# Substitutions in a minibinder against acyl-homoserine-lactone synthase

The target was acyl-homoserine-lactone synthase from an unclassified Cognatiyoonia.

Target sequence: MIKFVHATNLFLHTDLAIQMFTDRADLFGRRLGWDVYVDPVGMERDEYDTQNPIYIIDQDEDGRHLSSMRLLPTTGRTMLNDHFPQLCGIHKFSNPNTWEVTRFCVAPGADQKSASRLLAAGARMMKEMSIKQFVATFGTSMKRIYRRAGVSPEVVGTGRTQHGEVNVGIWKYSSAGYQELLLRSQTDEVELEVDIANSDICRRRLAHDCTHIPSLLALTD

Starting binder: MITEEEKEKILKKVREEIEKIFPDSDDLVDRLDKASDITDEDEFIEAVGEVWTEFFKKIYENYKKSK

This is the structural model for those sequences.
Amino acid sequence: MIKFVHATNLFLHTDLAIQMFTDRADLFGRRLGWDVYVDPVGMERDEYDTQNPIYIIDQDEDGRHLSSMRLLPTTGRTMLNDHFPQLCGIHKFSNPNTWEVTRFCVAPGADQKSASRLLAAGARMMKEMSIKQFVATFGTSMKRIYRRAGVSPEVVGTGRTQHGEVNVGIWKYSSAGYQELLLRSQTDEVELEVDIANSDICRRRLAHDCTHIPSLLALTD
Amino acid sequence: MITEEEKEKILKKVREEIEKIFPDSDDLVDRLDKASDITDEDEFIEAVGEVWTEFFKKIYENYKKSK
Repeated sequence: MIKFVHATNLFLHTDLAIQMFTDRADLFGRRLGWDVYVDPVGMERDEYDTQNPIYIIDQDEDGRHLSSMRLLPTTGRTMLNDHFPQLCGIHKFSNPNTWEVTRFCVAPGADQKSASRLLAAGARMMKEMSIKQFVATFGTSMKRIYRRAGVSPEVVGTGRTQHGEVNVGIWKYSSAGYQELLLRSQTDEVELEVDIANSDICRRRLAHDCTHIPSLLALTD
Repeated sequence: MITEEEKEKILKKVREEIEKIFPDSDDLVDRLDKASDITDEDEFIEAVGEVWTEFFKKIYENYKKSK
């Protein structure tokens, strides 16, 4: 089951959030050796978790974290613009149609279908929110995940770190690309439609924007 | 719809997570206690969400100080 959660509503899913941040610490801190902060209770969170991201989270039937990723609008602060501007070339990612993907995390014991399902959910969010493209940095290990899922980025920059090659990629939304993701991930589109419809990003609206204006106009008619 | 029982469970969990990292500080806990009096569901969620966001900001601020 996939959840689409605003950071400000993440407290409604506290057990899942703890598992996600613990699995981020295991992957990025312990296994990959990234220079990240792991807090005294073993969770990895950074400054971009305070920028009101959206989390896409895959969980099993028991509610355990399988995989997750973090999405930030490029109209705000992003890791790419703050820390990797030299890899973007002439591109400036600062518009409402482009979102950054970071912290793509697969839990220990999750299979490759969870990673591909998460990518399909990303495409479904692009459709829901009229997002035209995602941007991300990625290394050589992520190329296998993208190839297996049937997605190919437009690479706009390449560099090197102490951890090897790093790329900046753009993934544009297309209906054909979304259908290929569903097929390769073996994702039931009806189940994904139910998941997003029940998620916080669809269920919760700013009450003053929607309920006051339509109700007042209905009364005056 | 969040029941009063579910609101109590949410507040308890959020308080427990805050106290694991900041056991002695507590403008955050005082704000949670005030949120328990909010009857409107959307106002309750907004108030607790603000506390949760400030909790994350305090974690990051402590990390910056420790560098």

All structures and outcomes came from computation, not from experimental measurement.

## Step 1: Glu17Leu and Tyr60Trp

In the binder's first helix, Glu17 lay against target Ile18; in its third, Tyr60 contacted and hydrogen-bonded to target Glu47. The variant was predicted to be a far better binder than the starting design and became the reference, the design to beat.

Leu17 kept target Ile18, while Trp60 lost the hydrogen bond but covered target Asp46 and Glu47. A nonpolar partner for isoleucine and a broader ring could both have helped.

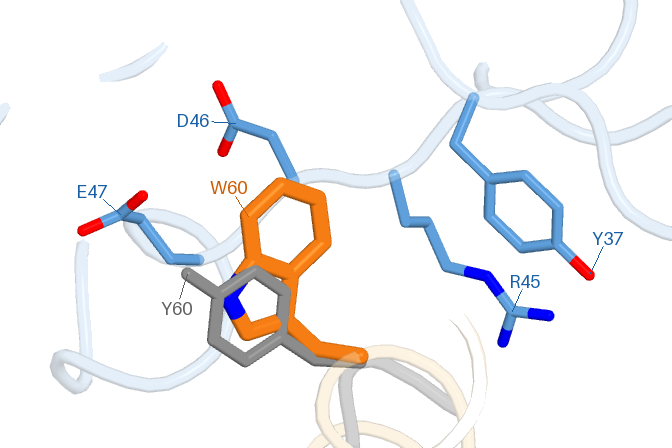
Tyr60Trp, with the old side chain gray, the new one orange, and target Tyr37, Arg45, Asp46 and Glu47 blue. Each close-up shows one of several predicted models, with close polar atoms joined by dashes; the text goes by what most predictions agree on, which may be fewer bonds.

## Step 2: Trp60Arg and Tyr63Met

Trp60 rested on target Asp46 and Glu47, and Tyr63, a turn further along, on target Tyr37. The computed verdict was a probable large impairment. No reliable binding mode emerged. Arginine might seem suited to acidic neighbors, but one or both rings may have mattered more.

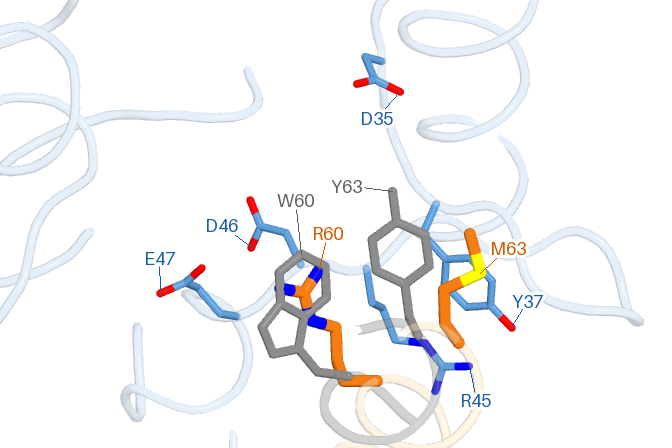
Trp60Arg and Tyr63Met with target Tyr37, Asp46 and Glu47.

## Step 3: Leu17Ile and Lys57Gln

Leu17 touched target Ile18, and third-helix Lys57 touched target Thr50. With these substitutions, predicted binding appeared greatly diminished. Both contacts survived, leaving the drop unexplained, although isoleucine's poorer fit in helices or the lost positive charge could have contributed.

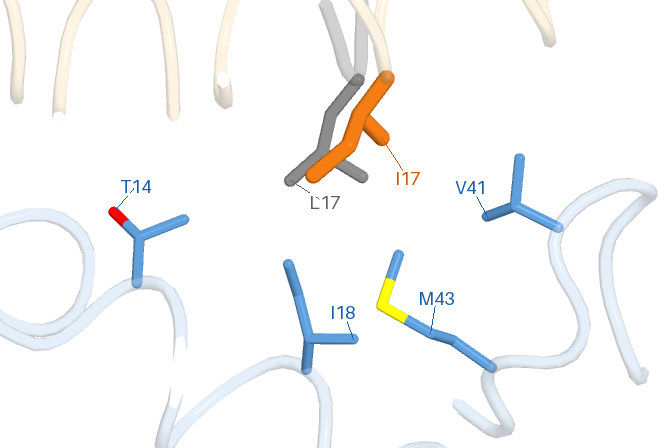
Leu17Ile with target Thr14, Ile18, Val41 and Met43.

## Step 4: Val14Tyr and Val48Ala

First-helix Val14 grazed target Phe11 and Thr14, while third-helix Val48 sat against that same phenylalanine. The variant was modelled as a worse binder than the reference. Both new residues contacted target Phe11, but binder Ile21 lost target Asp39, so accommodating tyrosine may have shifted the first helix.

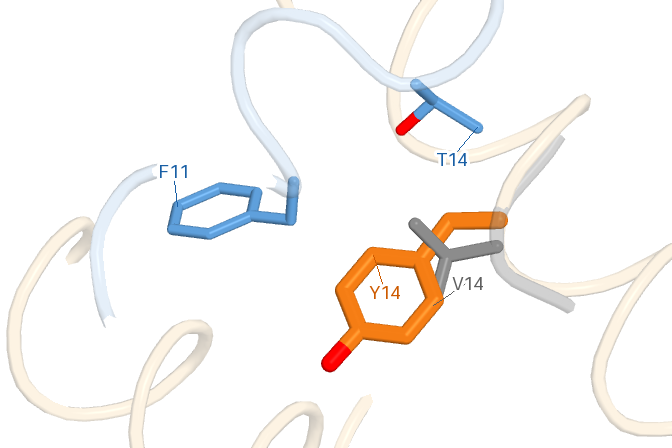
Val14Tyr with target Phe11 and Thr14.

## Step 5: Ile21Asn and Val48Ser

First-helix Ile21 met Asp39 and Val41 in a target loop, and Val48 met target Phe11. The prediction was a probable wash, and the reference stayed.

Asn21 only skimmed the loop, while Ser48 kept its contact. Binder Lys9 gained a salt bridge to target Asp15 and binder Phe44 reached target Phe11, possibly offsetting the lost packing.

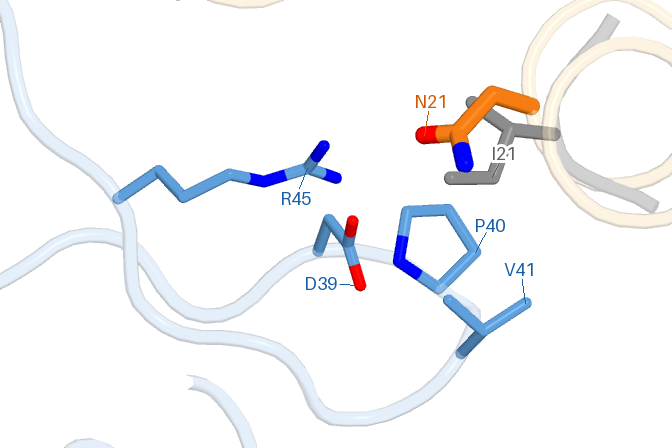
Ile21Asn with target Asp39, Pro40, Val41 and Arg45.

## Step 6: Glu41Met and Ile45Ala

Early in the third helix, Glu41 formed a salt bridge with target Arg204, and Ile45 nestled against target Phe11, Leu12 and Arg204. With both replaced, computed binding appeared sharply diminished. Met41 found no lasting partner, and Ala45 hardly reached target Phe11. Losing the charge pair, the hydrophobic bulk or both was the likely cause.

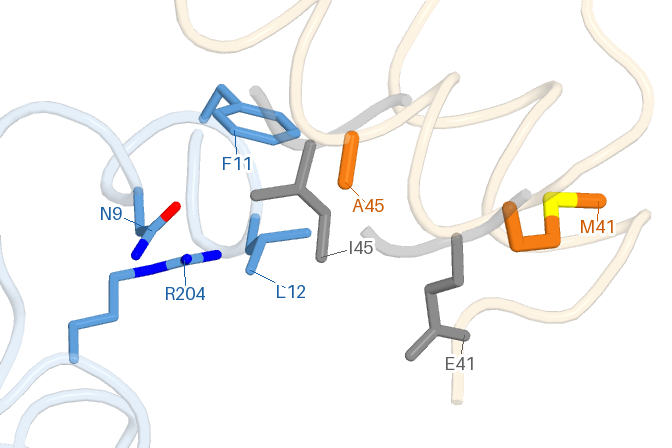
Ile45Ala and Glu41Met with target Phe11, Leu12 and Arg204.

## Step 7: Gly49His and Tyr63Arg

Gly49, in the third helix, brushed target Thr8 and Phe11, and Tyr63 leaned on target Tyr37. The variant was predicted to bind far worse than the reference.

His49 contacted both neighbors and hydrogen-bonded to the backbone of target Thr8, while Arg63 kept target Tyr37. However, binder Phe56 and Lys57 lost target Phe21 and Thr50, respectively. The added bulk may have tilted the helix, though the lost tyrosine could also have mattered.

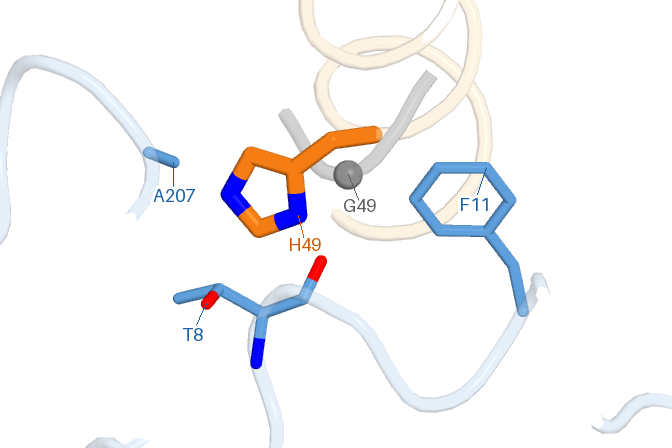
Gly49His with target Thr8, Phe11 and Ala207.

## Step 8: Phe56Leu and Tyr63Lys

Third-helix Phe56 lay among target Phe21, Arg45 and Asp49, with Tyr63 against target Tyr37. The calculation indicated a probable severe impairment. The binder could not be placed with confidence, so blaming the loss of aromatic surface remained a guess.

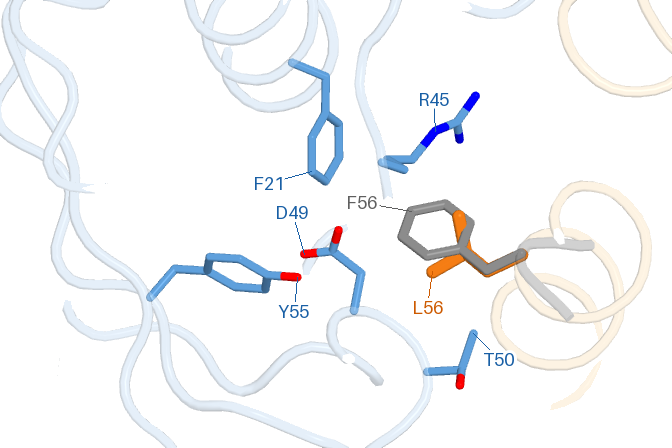
Phe56Leu with target Phe21, Arg45 and Asp49.

## Step 9: Leu17Lys and Phe44Met

Leu17 covered target Ile18, while third-helix Phe44 made only glancing contact with target Phe11. In the presence of these substitutions, modelled binding appeared much weaker. There was no dependable complex to inspect, but a charge beside the target's isoleucine was plausibly costly, as was removing a ring that may have supported the fold.

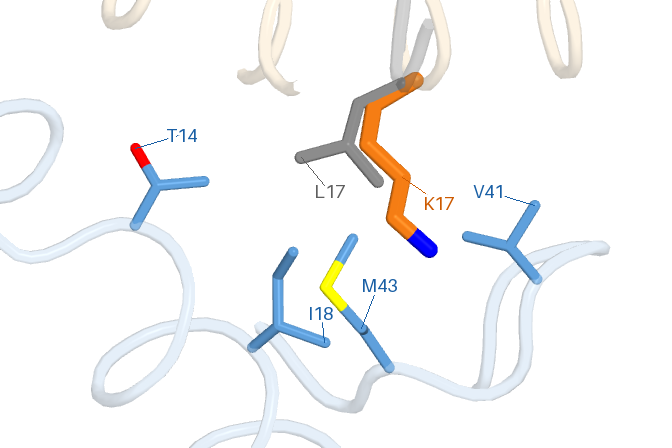
Leu17Lys with target Ile18, Val41 and Met43.

## Step 10: Met1Tyr and Val48Trp

The binder's N-terminal Met1 scarcely reached target Arg203, whereas Val48 pressed on target Phe11. The variant was computed to be a far worse binder than the reference. Its placement was uncertain; tryptophan may have overfilled a space where valine, alanine and serine had all made contact.

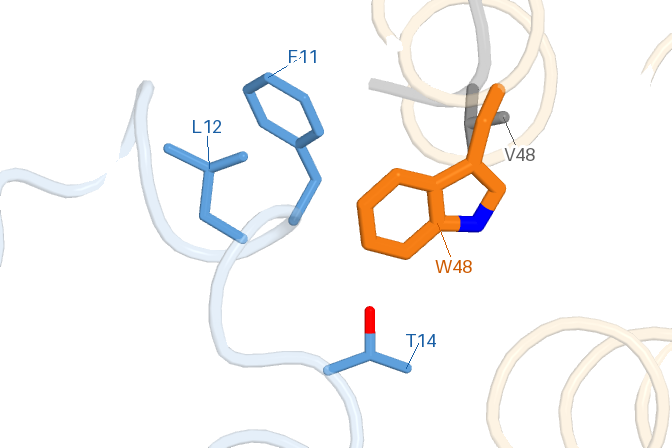
Val48Trp with target Phe11, Leu12 and Thr14.

## Step 11: Phe56Leu and Lys67Arg

Phe56 contacted target Phe21, Arg45 and Asp49, and C-terminal Lys67 grazed target Asp35. The predicted result was a probable major impairment. Leu56 retained only target Arg45, and a new salt bridge from Arg67 to target Asp35 did not compensate. Leucine seemed a poor fit, although it was never tried alone.

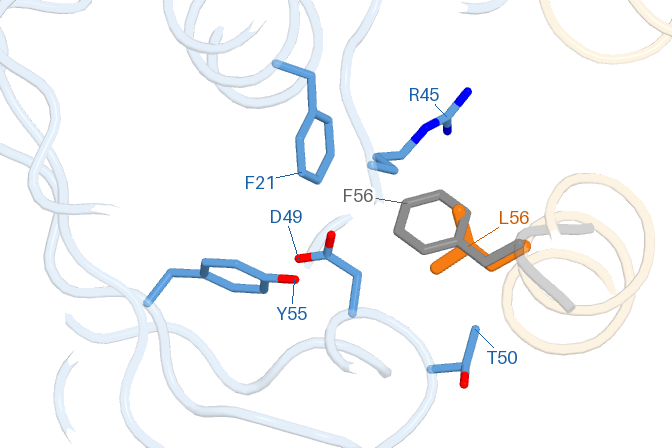
Phe56Leu with target Phe21, Arg45, Asp49 and Thr50.

## Step 12: Ile2Thr and Lys57Trp

Ile2, in the binder's opening loop, skimmed target Leu12 and Arg204, while Lys57 rested on target Thr50. With this pair, predicted binding appeared diminished. Thr2 had no stable contact, and Trp57 merely kept lysine's partner. Losing a nonpolar edge, or a positive charge near an acidic target stretch, may have hurt.

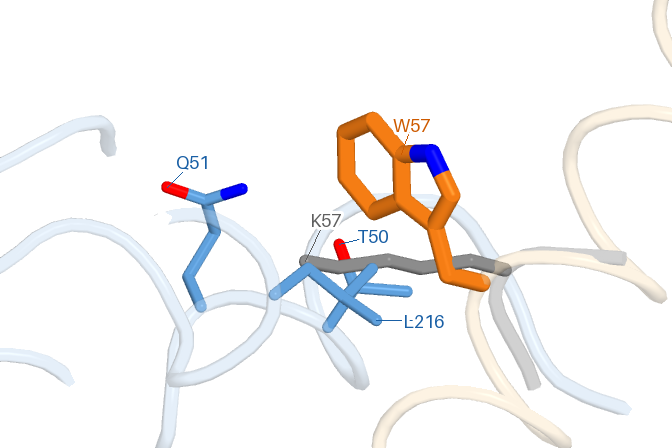
Lys57Trp with target Thr50, Gln51 and Leu216.

## Step 13: Phe55Lys and Ile59Leu

In the third helix, Phe55 brushed target Arg45 and Ile59 lay on target Tyr37. The variant was expected to bind far worse than the reference.

Lys55 made no lasting contact, Leu59 kept target Tyr37, and binder Phe56 traded target Phe21 and Asp49 for Asp46 and Thr50. Lysine near an arginine, or altered packing within the binder, might have displaced this segment.

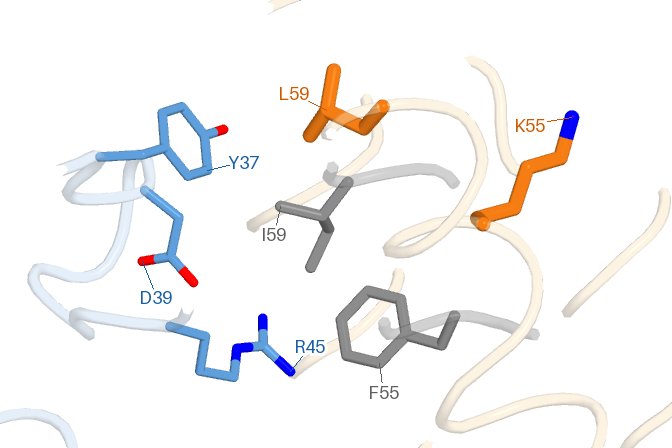
Ile59Leu and Phe55Lys with target Tyr37, Asp39 and Arg45.

## Step 14: Lys20Ala and Phe56Thr

First-helix Lys20 touched target Val41, and Phe56 still met target Phe21, Arg45 and Asp49. The computed verdict was a probable improvement, and this variant became the reference.

Ala20 largely released target Val41, Thr56 contacted target Asp49 and Thr50, and binder Ile21 gained target Pro40. A ring at 56 was therefore dispensable here. Threonine may have suited these polar neighbors better than leucine, or trimming Lys20 may have let the target loop settle closer.

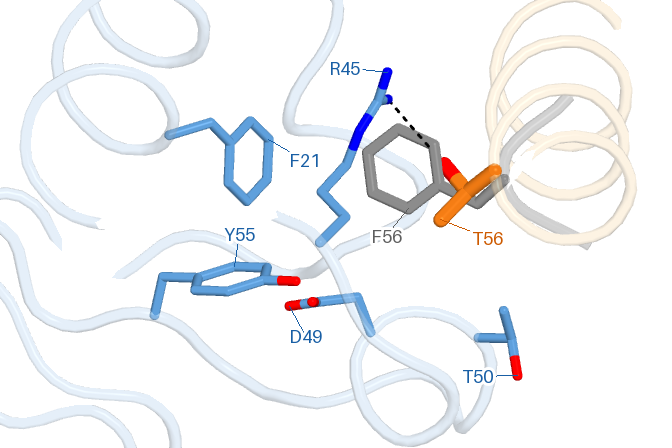
Phe56Thr with target Phe21, Arg45, Asp49 and Thr50.

## Step 15: Ile2Leu and Phe44Trp

In the new reference, Ile2 lay against target Leu12, and Phe44 only grazed target Phe11. With these substitutions, predicted binding appeared enhanced, and both were carried forward. Leu2 loosened its contact, while Trp44 settled against target Phe11. The larger ring's reach was the likelier explanation, though it was not isolated.

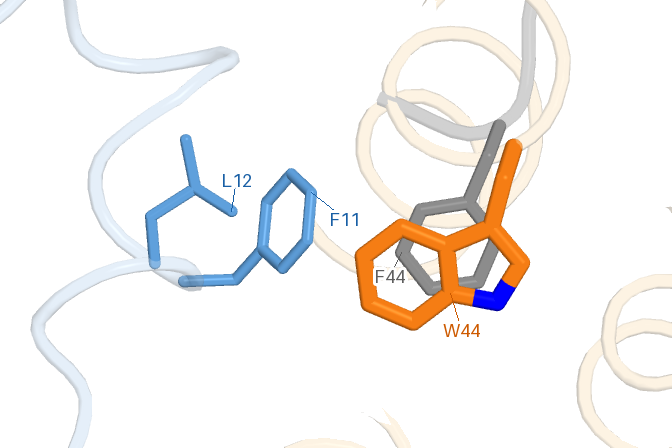
Phe44Trp with target Phe11 and Leu12.

## Step 16: Leu2Ala and Val14Thr

Leu2 had marginal contact with target Leu12, as did Val14 with target Phe11 and Thr14. The variant was modelled as a worse binder than the reference. Neither new residue engaged the target steadily, and binder Thr56 slipped from target Asp49 to Thr50. Despite contacts gained elsewhere, thinning the hydrophobic rim may have been costly.

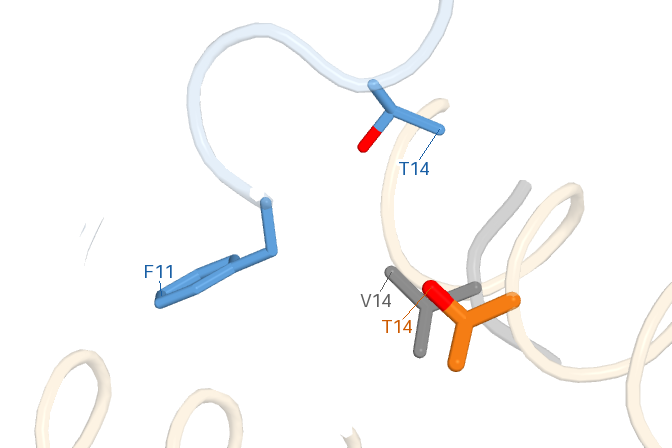
Val14Thr with target Phe11 and Thr14.

## Step 17: Lys9Glu and Ile21Val

First-helix Lys9 hardly reached target Asp15, while Ile21 spanned target Asp39, Pro40 and Val41. The prediction was a probable wash, so neither substitution was kept. Glu9 had no stable partner and Val21 retained only target Val41, suggesting tolerant positions or compensation from new contacts, such as binder Leu17 with target Met43.

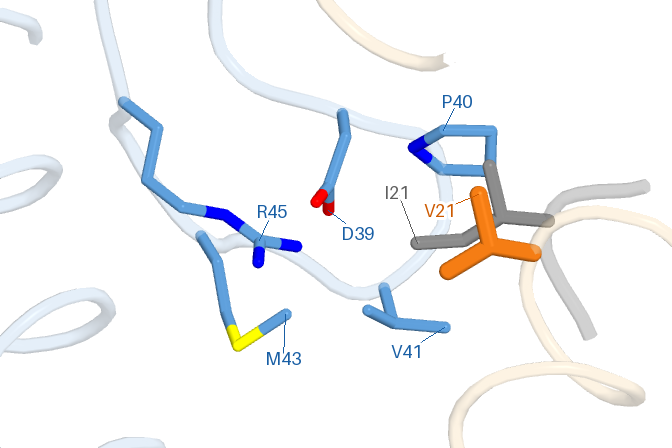
Ile21Val with target Asp39, Pro40, Val41 and Met43.

## The final design and what the predictions favor

The best design came from step 15 and was predicted to bind far better than the start. It carried Ile2Leu, Glu17Leu, Lys20Ala, Phe44Trp, Phe56Thr and Tyr60Trp.

Final binder: MLTEEEKEKILKKVRELIEAIFPDSDDLVDRLDKASDITDEDEWIEAVGEVWTEFTKKIWENYKKSK

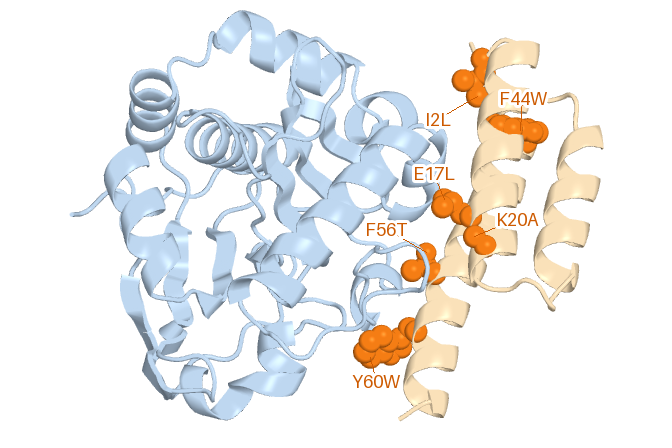
The final complex, with the target pale blue, the binder pale orange and the substituted side chains as orange spheres.

Because substitutions came in pairs, individual preferences remain inferences. The predictions favor surrounding target Phe11 with nonpolar side chains: binder Ile10, Trp44, Ile45, Val48 and Trp52. Nearby, they favor Leu17 against target Ile18, with Lys13 paired to target Asp15. Further along, they favor a broad ring at 60 over target Asp46 and Glu47, Ile59 and Tyr63 against target Tyr37, Lys57 beside target Thr50, and small Thr56 together with Ala20.

Binder positions 9 and 21 appear more forgiving. The predictions argue against bulk at 48 or 49, lysine at 17 or 55, leucine at 56, replacing Tyr63, and removing Glu41 and Ile45 together. They also argue against trusting a new hydrogen bond or salt bridge when existing packing is lost alongside it.